Q: The target is the cyclic nucleotide-binding domain-containing protein from Pseudazoarcus pumilus, and what stands out at its binding site is a tyrosine on a strand, with arginines close by. The binder is a 75-residue minibinder. How does it meet that tyrosine? Here are the two chains.
Target sequence: MLQPLIEFLCTHSPYSSVPPTQIAFLAKRLQSRYYARGQPVAADGGLCIVRRGRIALSASDATTLEAGATLLGPCQGIAATDTLCLELDADGFDALGRQAPDLARALADAGLPRSRPQQPD
Starting binder: SDEEIEELIKKLDDFDLEQVLKNAIEQLKEYREEVKKENGGEISEEDRKKLRERFRRMLLFMLQDVVEDKEKANQ

Structure prediction before any mutation:
């Protein structure tokens, strides 16, 4: 189970430039989450990696994220199709800074889409 | 379909299947609570049908993902 996830991550930026031991740290803590088409995607303070499907970013309008793409939290988007994401909550993301510093730096430097929490009506 | 789900289940060992089911059931419980809140604490028969269909779609999608990973790892 864990090795295919590591291989998936290692073939996508920014994970492809990170030592494999730090990728393994992330892989152990990711949780798979299903989103039906039209469902809001939220990753409160953590990160969300598209495993299959697509996410449309409401803030960017024209940007869609496909397999391998990452949103840093807080995330705001809409599943454009049925979608699986690999998710890390805020506590797990904090642990990356201490336990996987090269990964944390790669994520910070990658220019990843930021999203904001969806505002109340 | 139920046949597609059954075929995918045959390709998984008990541990992998258990993990998929636990995750899917957890997510269904969360979604069921959201539906209850939106409907004032009740779930209609129509809502129950939608919940079952959502569970089926979720389960199929998750099983496909795990099976593809296992088949790739065995190459």
């Amino acid at each position: 189970m864990l090795q295919p996830l590591i291989e998936f991550l290692c073939t996508h930026s920014p994970y492809s430039s990170v030592p494999p031991t730090q990728i393994a740290f992330l892989a152990k803590r990711l949780q798979s989450r299903y989103y039906a088409r039209g469902q809001p995607v939220a990753a409160d303070g953590g990160l969300c990696i598209v495993r299959r499907g697509r996410i449309a970013l409401s803030a960017s309008d024209a940007t869609t994220l496909e397999a391998g793409a990452t949103l840093l939290g807080p995330c705001q988007g809409i599943a454009a199709t049925d979608t699986l994401c690999l998710e890390l909550d805020a506590d797990g993301f904090d642990a990356l800074g201490r336990q996987a510093p090269d990964l944390a730096r790669a994520l910070a430097d990658a220019g990843l889409p930021r999203s904001r929490p969806q505002q109340p009506d | 379909s139920d046949e597609e789900i059954e075929e995918l289940i045959k390709k998984l060992d008990d541990f992998d299947l258990e993990q998929v089911l636990k995750n899917a059931i957890e997510q269904l419980k969360e979604y069921r609570e959201e539906v209850k809140k939106e409907n004032g604490g009740e779930i209609s028969e129509e809502d129950r049908k939608k919940l079952r269909e959502r569970f089926r779609r979720m389960l199929l999608f998750m099983l496909q993902d795990v099976v593809e990973d296992k088949e790739k790892a065995n190459q």

A: The tyrosine is target Y34, and four binder residues reach it. Q27 on helix 2 hydrogen-bonds to its backbone, while R54, M58 and F61 on helix 3 lie against it. R54 also hydrogen-bonds to target Q39. Around this center the contacts are mostly polar. Binder N23 and Q27 hydrogen-bond to the backbone of target S32, E30 pairs with target R33, and R57 pairs with target D82. Further along helix 3, D65 and D69 form salt bridges with target R51, E68 does so with target R52, and D69 also touches target P4. All of this, structures and outcomes alike, is computed by a prediction model and untested at the bench.

Q: Start beside Y34, then. Is the R54I variant predicted to show enhanced affinity over the template, which for now is the starting design?

A: No, diminished. R54 lies along target Y34 and hydrogen-bonds to target Q39, whereas I54 only grazes Y34. Binder Y31 picks up a hydrogen bond to the Y34 backbone and a contact with Q39, but the prediction still falls. A likely reason is that isoleucine has no polar group to replace the lost hydrogen bond. The template stays as it was.

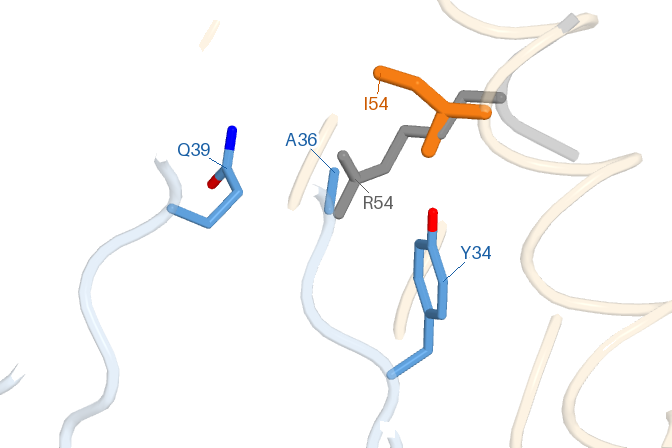
Close-up of R54I, with the old side chain in gray, the new one in orange, and target residues Y34, A36 and Q39 in blue. These views use one predicted model apiece and draw its polar contacts as dashes; some don't hold up in repeat predictions, and the text doesn't count them.

Q: Now the far end of helix 3, where A73 just brushes target P4. Is the binder improved by A73W?

A: It appears not; the predicted binding is about the same. W73 does reach more of the target, resting on Q3, P4 and E7. Elsewhere, binder D65 gains a salt bridge with target R52, but binder R57 loses the one with target D82. Perhaps the gains and the loss roughly cancel. The mutation is not kept.

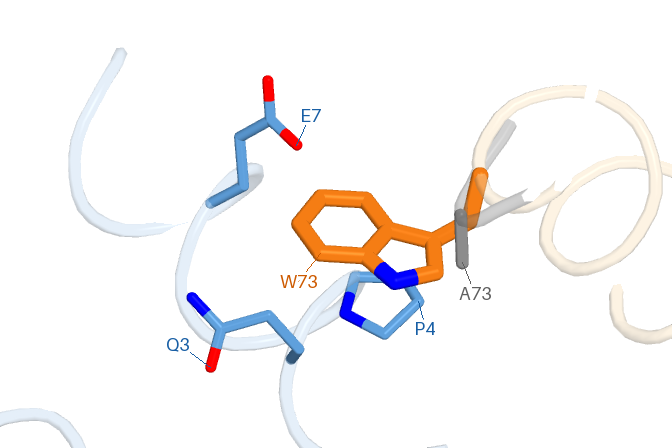
Close-up of A73W beside target residues Q3, P4 and E7.

Q: D65 sits among the target's arginines. What is the expected binding outcome of D65N?

A: Probably unchanged binding. D65 touches target R51 and L84 and forms a salt bridge with R51. N65 is neutral, so the salt bridge goes, and the side chain now rests on target R52 and L84 instead. Binder D69 also pairs with R51 in the template, which may be why losing one charge here costs so little. The template is still the starting design.

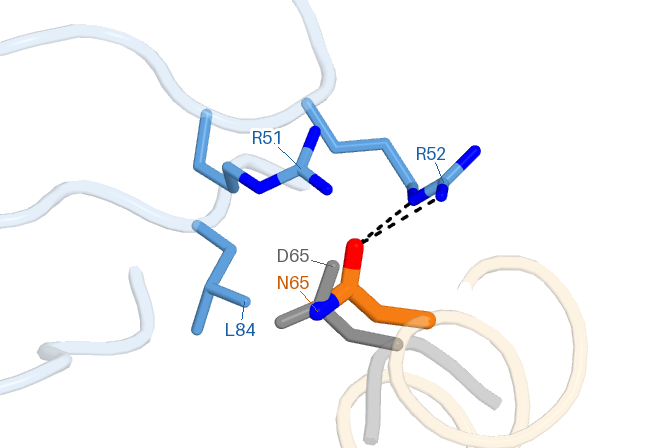
Close-up of D65N beside target residues R51, R52 and L84.

Q: Next, a double mutation on helix 3: R57Y+D69G. Up, down, or flat: predicted binding after both?

A: Down. R57 gives up its salt bridge with target D82, and Y57 merely grazes target Y34. D69 gives up its salt bridge with target R51, and G69 has no side chain with which to hold either R51 or P4. Losing two charge pairs at once plausibly explains the drop, but this round can't say which one matters more. Neither mutation is carried forward.

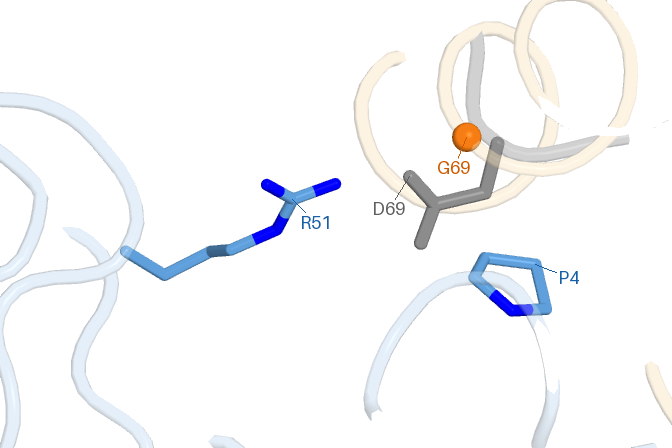
Close-up of D69G, one of the two mutations, beside target residues P4 and R51.

Q: Then take position 69 alone. Is D69Y predicted to show enhanced affinity over the template?

A: No, comparable. Y69 loses the salt bridge with target R51 but still rests on target P4. An aromatic ring sits well against a proline, which may make up for the missing charge. So the salt bridge at 69 doesn't look indispensable in this template, which again stays unchanged.

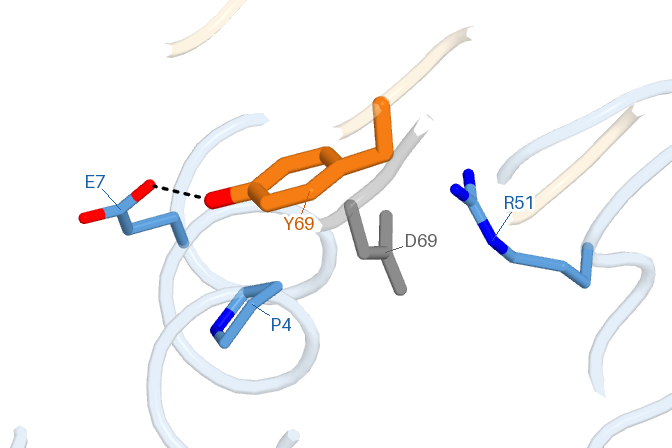
Close-up of D69Y beside target residues P4, E7 and R51.

Q: Back to position 65, with a longer neutral side chain. Is the binder improved by D65Q?

A: It appears so; the predicted binding is better. The salt bridge with target R51 is gone, yet Q65 still lies against both R51 and L84, where N65 had moved over to R52. Glutamine is longer than asparagine and still polar, which may suit a spot between an arginine and a leucine. D65Q becomes part of the template.

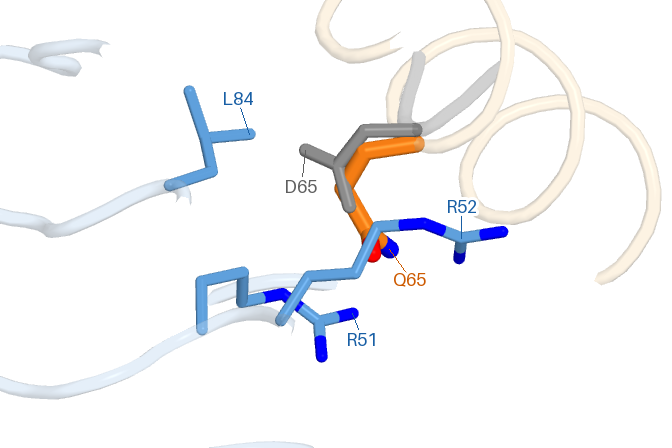
Close-up of D65Q beside target residues R51, R52 and L84.

Q: With Q65 in place, what is the expected binding outcome of L51V+R54W?

A: Probably improved binding. W54 does both jobs R54 did, lying against target Y34 and hydrogen-bonding to target Q39. Unlike the isoleucine tried here earlier, tryptophan offers a broad aromatic surface as well as a polar N–H, a plausible match for a tyrosine next to a glutamine. Position 51 has no steady contact with the target before or after, so the contacts don't show what L51V adds, and the two were not tested apart. Both join the template.

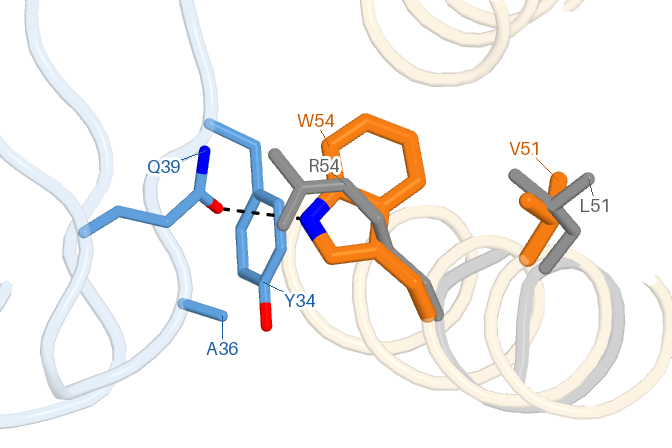
Close-up of R54W and L51V beside target residues Y34, A36 and Q39.

Q: Turning to helix 2: N23K+E30H. Up, down, or flat in the prediction?

A: Down. N23 hydrogen-bonds to the backbone of target S32, while K23 hydrogen-bonds to target Q31 instead. E30 holds target R33 through a salt bridge, and H30 only brushes it. Histidine lacks glutamate's negative charge, so a weaker hold on an arginine is no surprise. The pair can't be separated, and the template keeps N23 and E30.

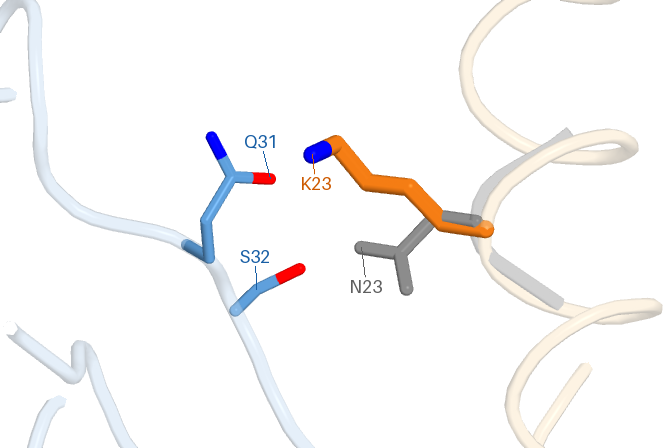
Close-up of N23K, one of the two mutations, beside target residues Q31 and S32.

Q: Is Y31F+Q65A predicted to show enhanced affinity over the template?

A: No, diminished, and by a large margin. Y31 had only a slight contact with target Q39, and F31 has no steady one. Q65 goes from lying against target R51 and L84 to an alanine that skims R52 and L84. Binder K70 also comes away from target M1. Alanine is probably too short to fill the space glutamine did, though the two mutations came together. Neither is kept.

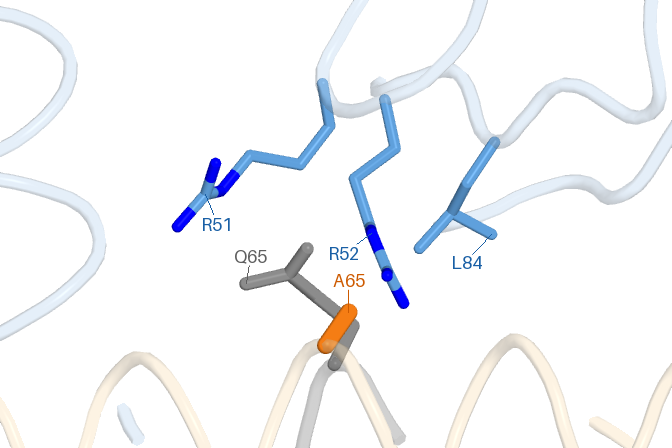
Close-up of Q65A, one of the two mutations, beside target residues R51, R52 and L84.

Q: Another change at 31, this time paired with one at 68. Is the binder improved by Y31L+E68N?

A: It appears not; predicted binding worsens greatly. L31 has no steady contact, and N68 loses the salt bridge E68 made with target R52. Asparagine carries no charge to offer an arginine, which may be part of the cost. The whole binder also shifts in its predicted placement, so a residue-by-residue comparison is less certain here. The template is unchanged.

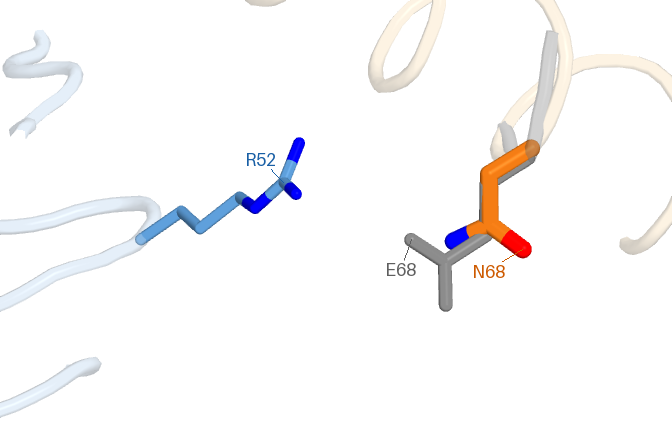
Close-up of E68N, one of the two mutations, beside target residue R52.

Q: If alanine may be too small at 65, what is the expected binding outcome of something large, Q65Y?

A: Probably much diminished binding. Y65 itself gains contact: it hydrogen-bonds to target R51 and rests on R51, R52 and L84. The losses are elsewhere. Binder Q27 drops its hydrogen bond to the S32 backbone, Q64 drops its one to target R52, and K70 leaves target M1. The bulkier ring may be disturbing its surroundings. Q65 stays.

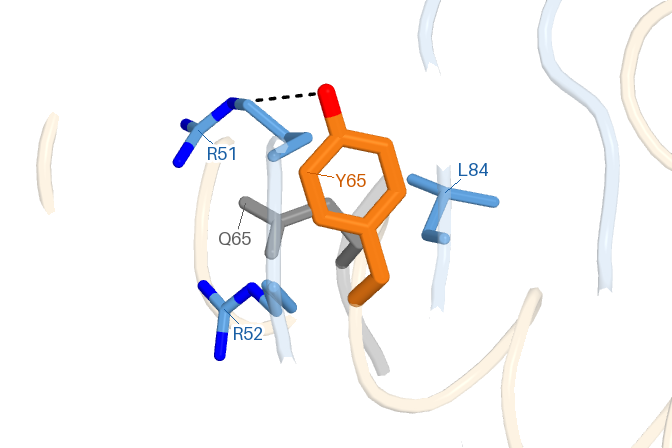
Close-up of Q65Y beside target residues R51, R52 and L84.

Q: Up, down, or flat: predicted binding after Q64Y+D69I?

A: Down, and far down. Q64 hydrogen-bonds to target R52, and Y64 has no steady contact. I69 still touches target P4 but can't form the salt bridge D69 has with target R51. Binder Q65 also slides from R51 to R52. On an earlier template D69Y lost that same salt bridge at little cost, so the change at 64 may weigh heavily, but nothing here isolates it. Both are dropped.

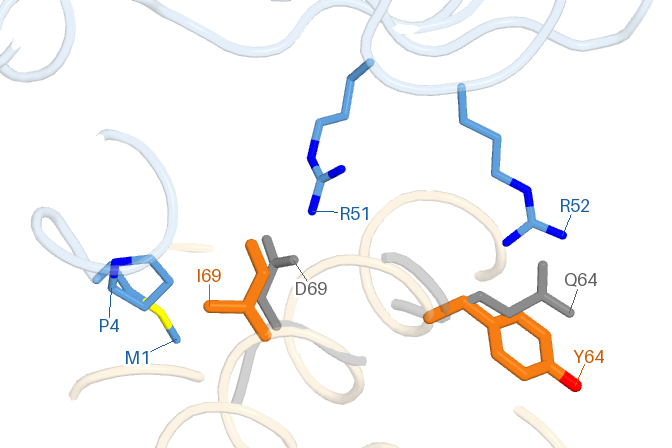
Close-up of D69I and Q64Y beside target residues M1, P4, R51 and R52.

Q: F61 covers a good deal of the target. Is F55Y+F61V, which trims it, predicted to show enhanced affinity over the template?

A: Yes, enhanced. F61 touches target Y34, R52, D82, T83 and L84, while V61 keeps only Y34 and D82. In exchange, binder Q65 gains a hydrogen bond to target R52. Possibly the smaller valine leaves Q65 more room. Position 55 has no steady target contact either way, so any part F55Y plays is unexplained. Both mutations enter the template.

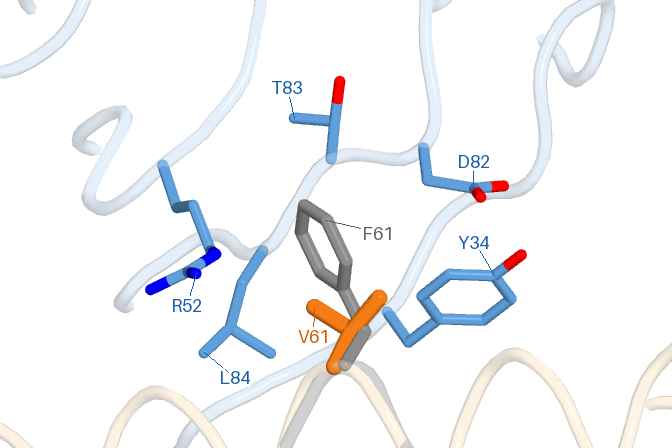
Close-up of F61V, one of the two mutations, beside target residues Y34, R52, D82, T83 and L84.

Q: Is this newer template improved by R57K+M58Y?

A: It appears not; predicted binding is far worse. The contacts don't explain why. K57 brushes target Y34 and D82 just as R57 does, Y58 lies against Y34 as M58 does, and binder M62 even gains contact with target S32 and L84. The template keeps R57 and M58.

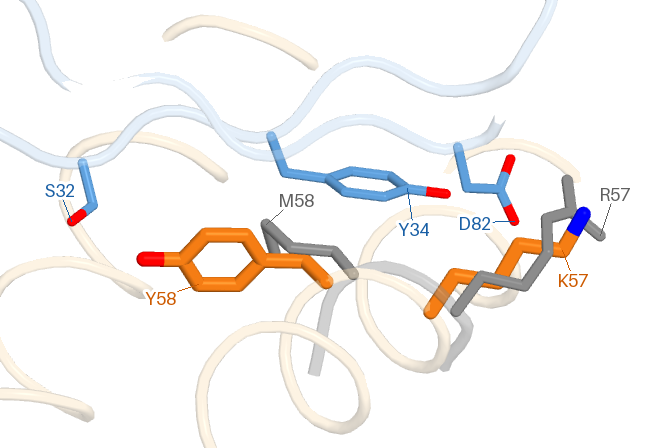
Close-up of R57K and M58Y beside target residues S32, Y34 and D82.

Q: What is the expected binding outcome of R57E alone?

A: Probably much diminished binding. The model no longer settles on a reliable placement for the binder, so there are no new contacts to read. R57 sits near target D82, and glutamate would put a second negative charge there, so repulsion is a reasonable guess. R57 stays.

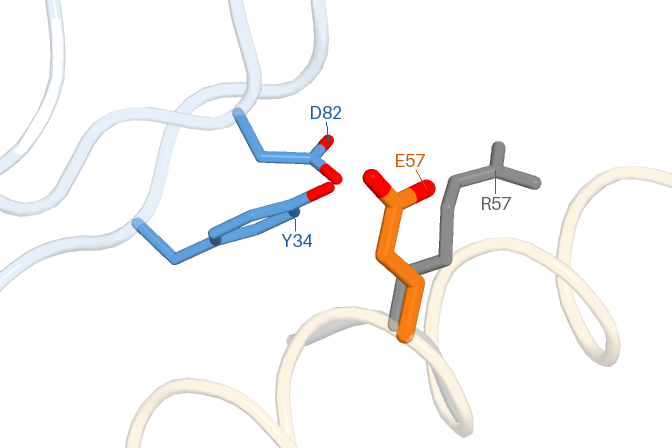
Close-up of R57E, laid onto the earlier design's pose, beside target residues Y34 and D82.

Q: And M58V+D69E: up, down, or flat in the prediction?

A: Down, by a wide margin. E69 keeps the salt bridge with target R51 and the contact with P4, and V58 still touches target Y34. But N23 and Q27 both lose their hydrogen bonds to the S32 backbone, and W54 loses its one to target Q39. Valine is smaller than methionine, which may loosen the fit around Y34, though the pairing leaves that open. Neither mutation is kept.

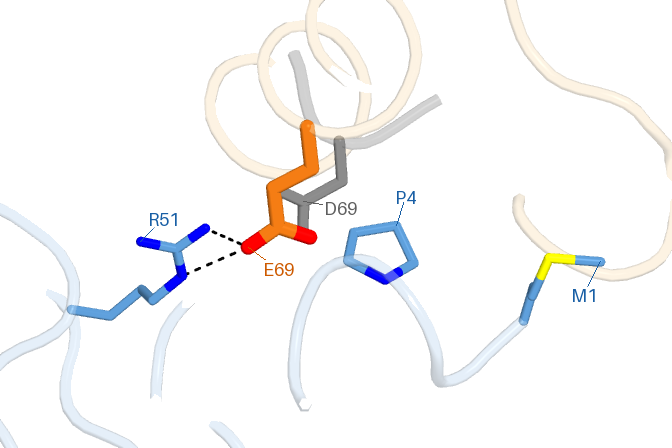
Close-up of D69E, one of the two mutations, beside target residues M1, P4 and R51.

Q: So which design is the overall best?

A: The template from the F55Y+F61V round. It carries L51V, R54W, F55Y, F61V and D65Q, and is predicted to bind far better than the starting design.
Final binder: SDEEIEELIKKLDDFDLEQVLKNAIEQLKEYREEVKKENGGEISEEDRKKVREWYRRMLLVMLQQVVEDKEKANQ

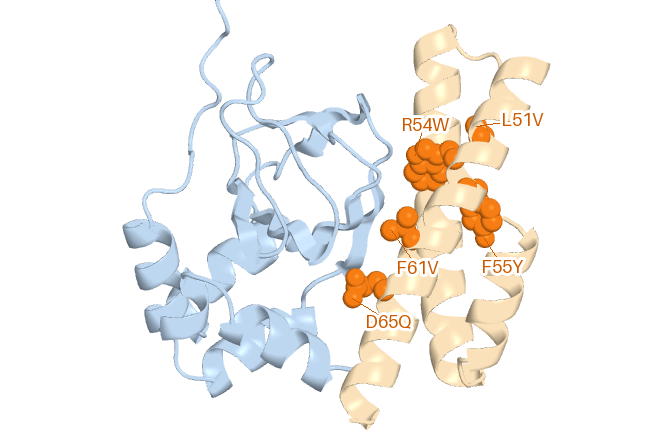
The whole final complex, with the target in pale blue, the binder in pale orange, and the side chains that differ from the start as orange spheres.

Q: What does this target want from a binder?

A: Around target Y34, the predictions favor a side chain at 54 that can both cover the ring and hydrogen-bond to Q39. Tryptophan and arginine do both, and isoleucine does neither well. M58 is best left alone, since both rounds that changed it fell sharply, though each changed something else too. At 61, a compact valine looks better than phenylalanine, with the caution that F55Y came with it.

Near target R51, R52 and L84, position 65 favors a neutral, polar side chain of middling length. Glutamine beats aspartate, asparagine merely matches aspartate, and tyrosine is far worse, as is alanine in its pair. Around it, Q64 and E68 hold R52 by hydrogen bond and salt bridge, and the rounds that removed them did badly, always with a second mutation present. D69 pairs with R51 and touches P4. Tyrosine was tolerated there once, so contact with P4 may partly stand in for the charge.

At 57, an acid facing target D82 is the clearest thing to avoid. On helix 2, N23 and Q27 are worth keeping for their hydrogen bonds to the S32 backbone, and E30 for its charge opposite R33, although N23 and E30 were only changed together. More contact is not a reliable guide by itself: W73 and Y65 both touch more of the target, and neither is predicted to help.